User: The target is a MoaD/ThiS family protein from Halobacteria.

Target sequence: MHWKLFATLAETAGEREVDVEVEPNATLADALAALFERHPALEAEIVEDGTVRDHINLLRNGEDPFTDGDGLDTRLDEDDELAAFPPVTGG

Starting minibinder: SLEEFKAGFPPSGQRLLQSIVNQIIDYAEFQRIARRASRNGRRIVERRLRQLARSIRSLIREFRRRFLN

Backbone model:
Amino acid sequence: MHWKLFATLAETAGEREVDVEVEPNATLADALAALFERHPALEAEIVEDGTVRDHINLLRNGEDPFTDGDGLDTRLDEDDELAAFPPVTGG
Amino acid sequence: SLEEFKAGFPPSGQRLLQSIVNQIIDYAEFQRIARRASRNGRRIVERRLRQLARSIRSLIREFRRRFLN
Repeated sequence: MHWKLFATLAETAGEREVDVEVEPNATLADALAALFERHPALEAEIVEDGTVRDHINLLRNGEDPFTDGDGLDTRLDEDDELAAFPPVTGG
Repeated sequence: SLEEFKAGFPPSGQRLLQSIVNQIIDYAEFQRIARRASRNGRRIVERRLRQLARSIRSLIREFRRRFLN
């Protein structure tokens, strides 16, 4: 499972790309949990009160899992690419 | 090299230049995502590309104003 991190998320993690291991038929929630195990500081930036923060964008292979999937329950394939990015601030 | 070019500027100039470079890298990565994206995903990424393009231009203008003559 491959994560691409952008902007301040990449700064917090100290790397732009993170490979995490997940079980077969893992969900997006499982991939996030694995990411936070690797980089605990990311959790507060991505999740609030058990849900993904409204301003954080998550894409699965360029698709929005909250519009075109089952949100956090979206099932993943091992070779999927996940992207996480915050809003662009005005400078 | 980038590090050699950066070293010719004060710390604030180096930080601003690094921000510009980081945003250009992000822009290129979002372009790659957009080429693979579904219609909805592409709209999200293309909005981000427009925002990044504006930010990059603004930071370049600031860098030129403050550190180049």

Model: All structures and outcomes here come from computational prediction, with nothing measured in an assay.

User: The first step is D26→V, in the binder's second helix. What happens?

Model: D26 rests on target F6, hydrogen-bonds to the A7 backbone and forms a salt bridge with R16. Valine is predicted to be very harmful and is dropped. No reliable bound arrangement emerges, probably because valine's side chain can make neither polar interaction.

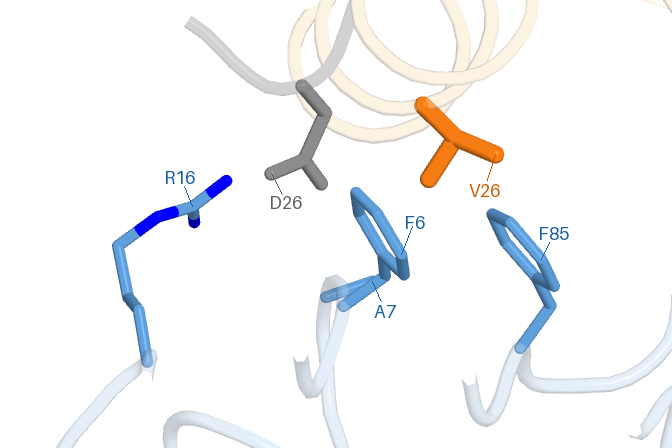
D26→V, with the old side chain gray, the new one orange, and target F6, A7, R16 and F85 blue. These views use one predicted model apiece and draw its polar contacts as dashes; the discussion ignores those that don't recur across predictions.

User: What about F30→L in the same helix?

Model: F30 lies against target F6 and F85. The replacement is predicted to be harmless, though with no gain it is not kept. Leucine reaches both rings, suggesting that hydrophobic contact matters more here than aromaticity.

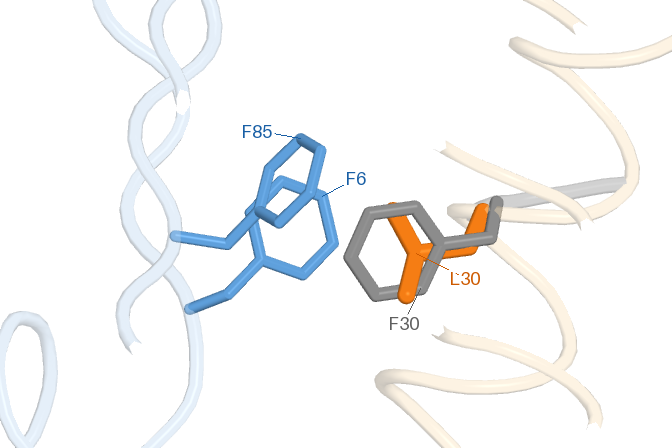
F30→L beside target F6 and F85.

User: And N22→Y?

Model: N22, earlier in that helix, has a backbone hydrogen bond with target R16. Tyrosine is predicted to weaken binding, so asparagine stays. The ring leans on R16, but the hydrogen bond goes, as do contacts from binder I25 to R16 and binder S38 to target E63. Its bulk may displace neighbors.

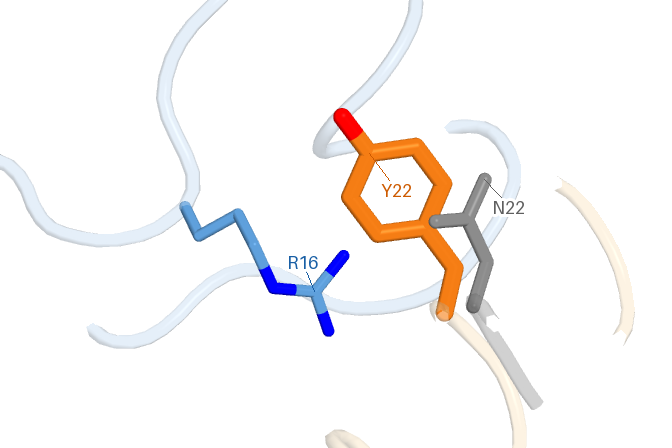
N22→Y near target R16.

User: How does E29→L fare?

Model: E29, also in helix 2, forms a salt bridge with target K4, touches F6 and sits near the like-charged E17. Leucine is predicted to destabilize the complex and is set aside. It retains only the F6 contact, and binder S38 loses its backbone hydrogen bond to target G62. A bulky hydrophobic group may fit poorly here.

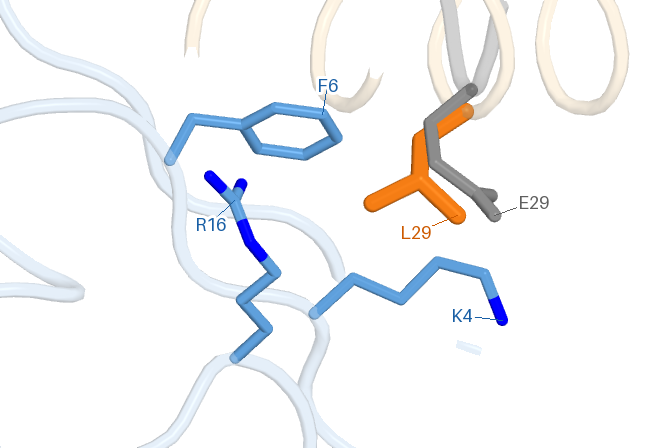
E29→L with target K4, F6 and R16.

User: What does I25→L do?

Model: I25 sits against target R16. The predicted effect is neutral, and isoleucine remains. Leucine keeps that contact and gains a backbone hydrogen bond to R16 while binder N22 loses its own, apparently an even trade.

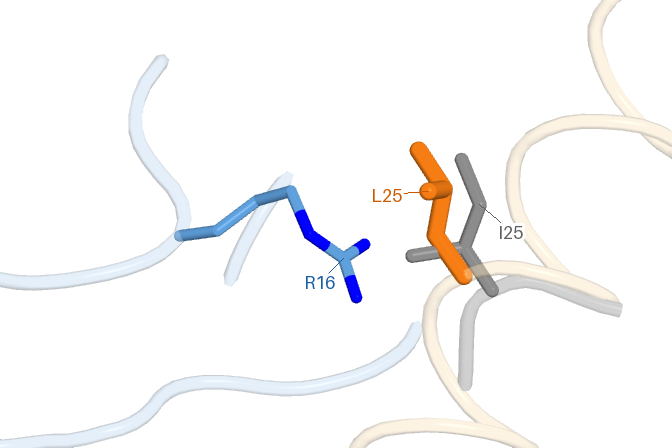
I25→L next to target R16.

User: How about R36→V?

Model: R36, late in helix 2, forms a salt bridge with target E81. Valine is predicted to strengthen binding and enters the working design. It merely grazes target N61, so new contacts do not explain the gain. The long, charged arginine may cost more than its salt bridge returns.

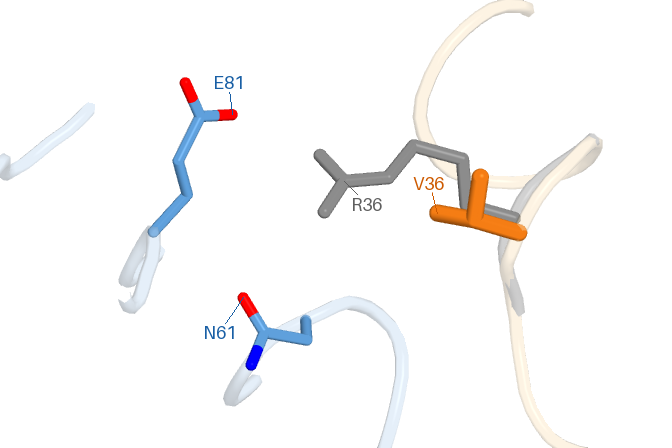
R36→V with target N61 and E81.

User: What follows from I25→W?

Model: Isoleucine's partner is target R16. Tryptophan is predicted to be harmful and is not adopted. It still meets R16, but binder E29 now presses on target K4 and lies near E81 instead of E17. Perhaps the large ring disturbs a fit that suits isoleucine and leucine.

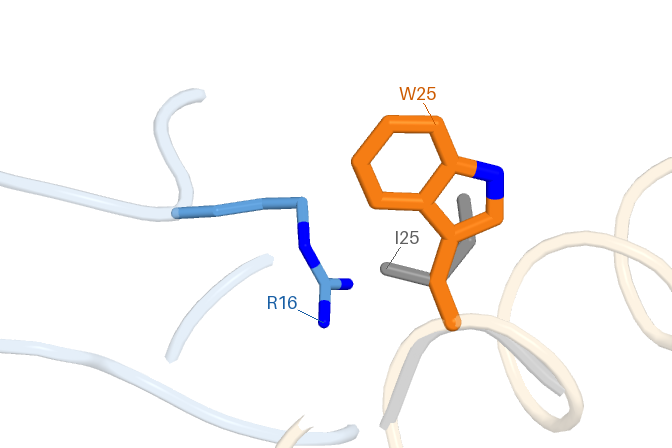
I25→W beside target R16.

User: And E29→V?

Model: The glutamate pairs with target K4 and contacts F6. Predicted binding weakens sharply, so the working design stands. Like leucine, valine touches only F6. Its branching close to the backbone is unfavorable in helices, which could explain the larger penalty.

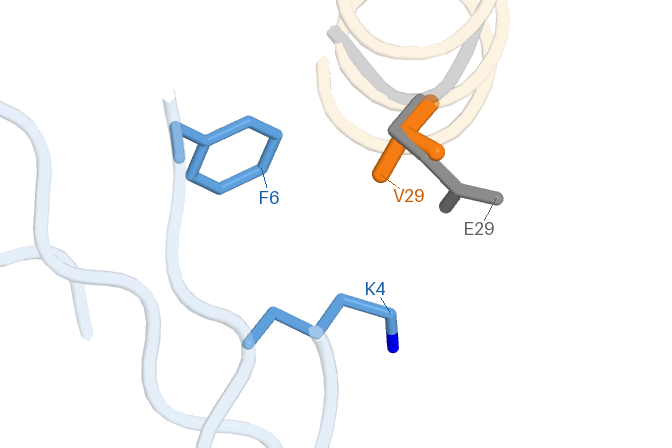
E29→V near target K4 and F6.

User: What about N40→R, at the start of helix 3?

Model: In the working design, N40 just brushes target T67 and D68. The replacement is predicted to destabilize the complex and is discarded. Arginine lies against T67 and forms a salt bridge with D68, so the contacts alone do not explain the loss.

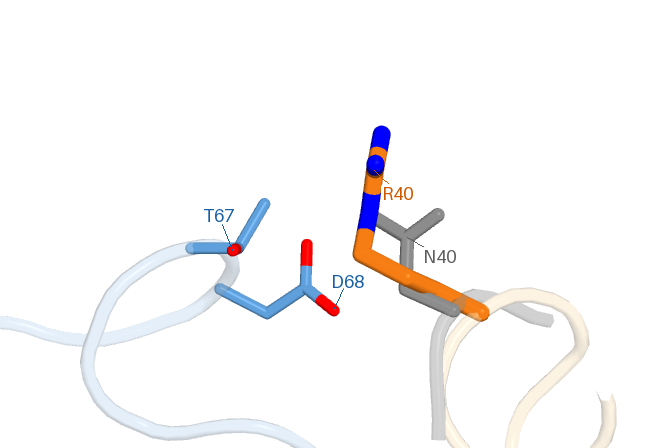
N40→R with target T67 and D68.

User: And N40→A?

Model: This removes the amide near target T67 and D68. It too is predicted to be harmful, and N40 stays. Alanine makes the same faint contacts. Since both longer and shorter side chains lose, asparagine may supply a particular polar geometry, perhaps capping the helix.

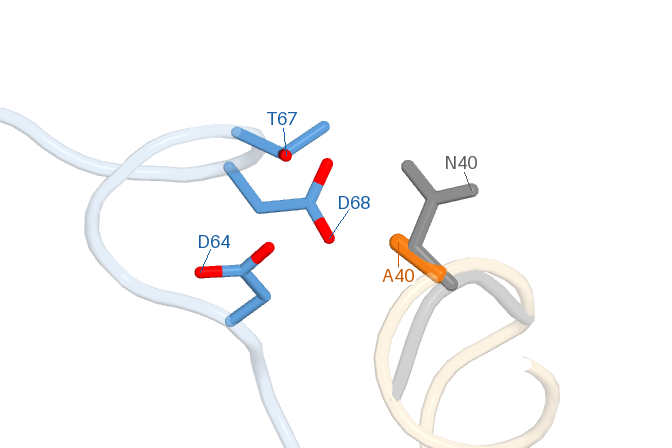
N40→A with target D64, T67 and D68.

User: What happens with R48→Q?

Model: R48, in helix 3, lies across target F85, P87 and V88 and hydrogen-bonds to the P86 backbone. Glutamine is predicted to stabilize the complex and is carried forward. It preserves everything except the P87 contact. A shorter, neutral hydrogen-bond donor may suit this largely nonpolar patch better.

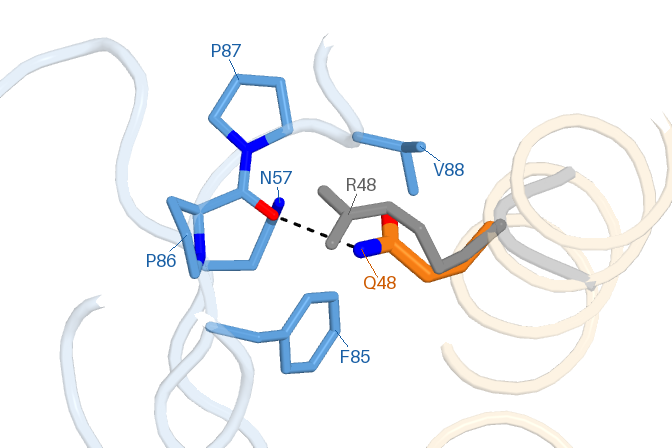
R48→Q among target N57, F85, P86, P87 and V88.

User: Then Q48→Y?

Model: Q48 contacts target F85 and V88 and bonds to the P86 backbone. Tyrosine is predicted to weaken binding greatly, so glutamine remains. The new residue keeps those interactions and adds P87, while binder S38 gains a hydrogen bond to target D68. However, binder D26 loses its bond to target A7, and binder I33 leaves target F6. The rigid ring may push helix 2 out of position.

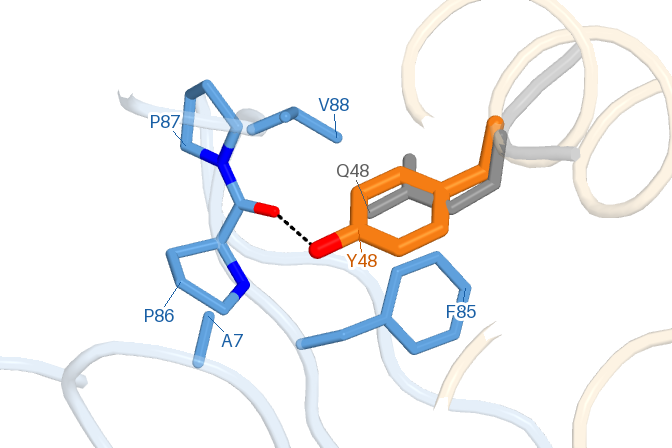
Q48→Y with target A7, F85, P86, P87 and V88.

User: What does E29→G do?

Model: E29 still bridges to target K4, rests on F6 and lies near E17. Glycine is predicted to be helpful and joins the working design. It hardly reaches F6, but the binder's loop contacts change: S38 hydrogen-bonds to target E63 rather than resting on it, and R39 forms a salt bridge with target D68, while binder N40 loses a hydrogen bond there. Leucine and valine also remove the charge, so the benefit more likely comes from freeing space.

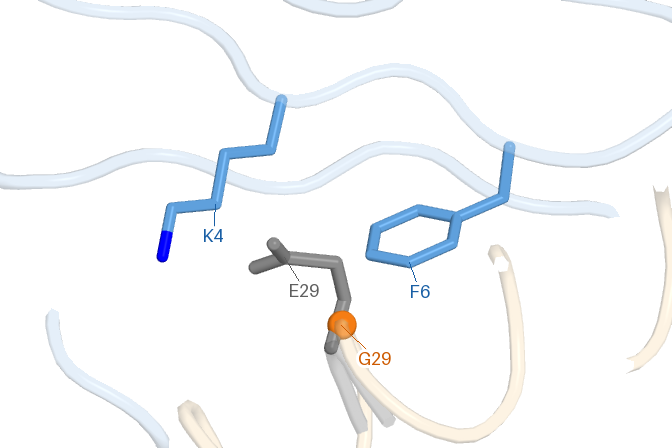
E29→G beside target K4 and F6.

User: How does V36→Q compare?

Model: V36 lightly touches target N61 and G62. The replacement is predicted to be harmless without helping, so valine stays. Glutamine makes fuller contact with N61, which seems to matter little.

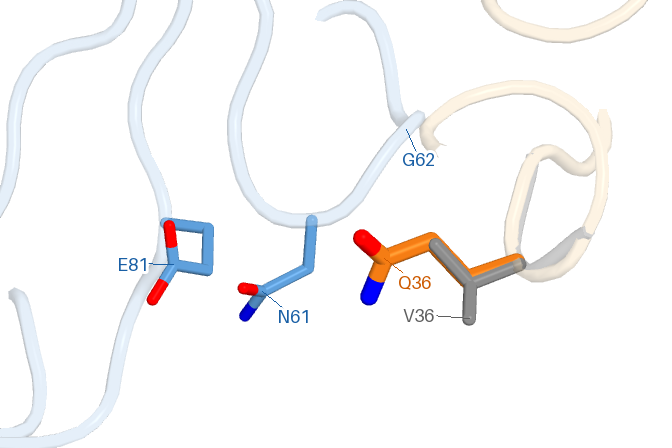
V36→Q with target N61, G62 and E81.

User: What about D26→Y?

Model: D26 engages target F6, the A7 backbone and R16. A large destabilization is predicted, and aspartate is retained. Tyrosine touches all three and still hydrogen-bonds to A7, but forms no salt bridge. That points to the importance of a compact negative charge beside R16.

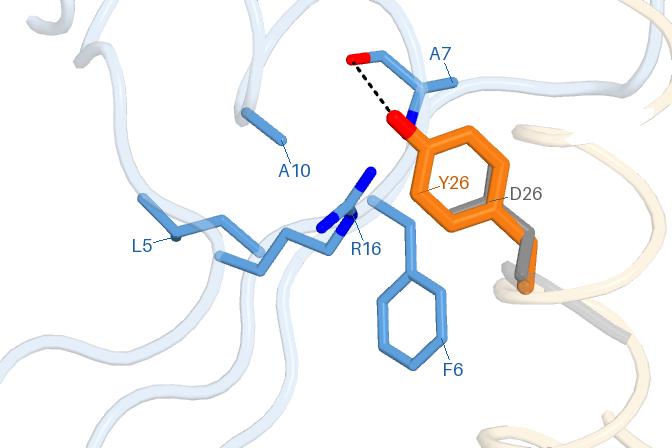
D26→Y among target L5, F6, A7, A10 and R16.

User: And D26→I?

Model: The same links to target F6, A7 and R16 are at stake. Isoleucine is predicted to be severely harmful and is dropped. As with valine, no dependable binding mode appears, probably because a hydrocarbon cannot stand in for the carboxylate.

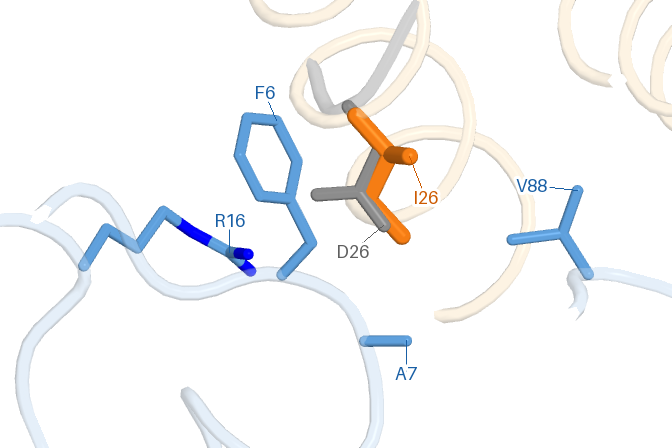
D26→I with target F6, A7, R16 and V88.

User: What does R54→N change?

Model: R54, in helix 3, has no consistent contact with the target. Predicted binding is essentially unchanged, and arginine stays. Asparagine finds no lasting partner either, which likely explains the indifference.

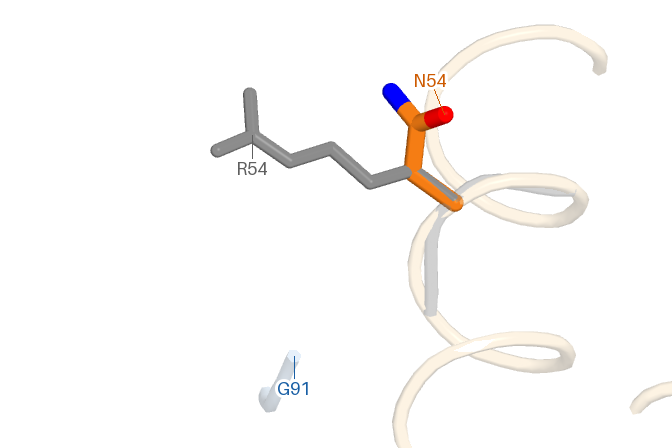
R54→N shown with target G91.

User: Which design is best overall, and what does this target want?

Model: The best design carries R36→V, R48→Q and E29→G. It is predicted to bind far more strongly than the starting design, with a confidently modelled interface.

Final sequence: SLEEFKAGFPPSGQRLLQSIVNQIIDYAGFQRIARVASRNGRRIVERQLRQLARSIRSLIREFRRRFLN

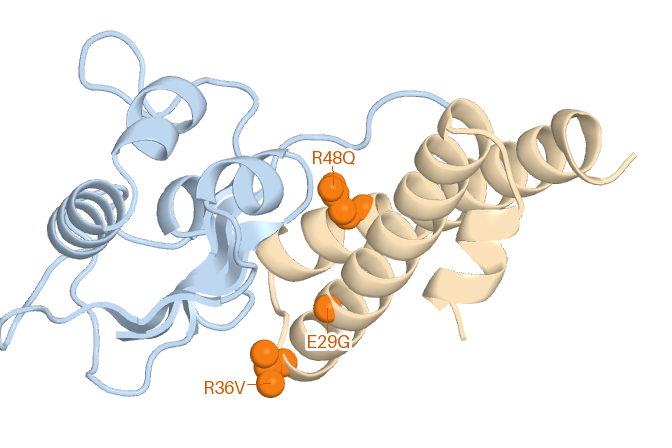
The final complex, with the target pale blue, the binder pale orange and side chains that differ from the start as orange spheres.

The predictions favor aspartate at binder position 26, linking target R16 and the A7 backbone. Around it, they favor hydrophobic cover for target F6 and F85, supplied by binder F30, I33 and I44, with leucine tolerated at 30. Near target R16, asparagine suits binder position 22, and isoleucine or leucine suits 25.

Glutamine is preferred at binder position 48, bonding to the target's P86 backbone beside F85 and V88. Binder S38, R39 and N40 provide polar contacts along the target's stretch from G62 to D68, with asparagine favored at 40. Glycine does best at binder position 29, and neutral valine or glutamine works at 36.

The predictions disfavor losing the aspartate at 26, placing large aromatics at 22, 25 or 48, and putting branched hydrophobic residues at 29. Nor is a salt bridge automatically an asset: the modelled complex improves with replacements that give up those to target K4 and E81.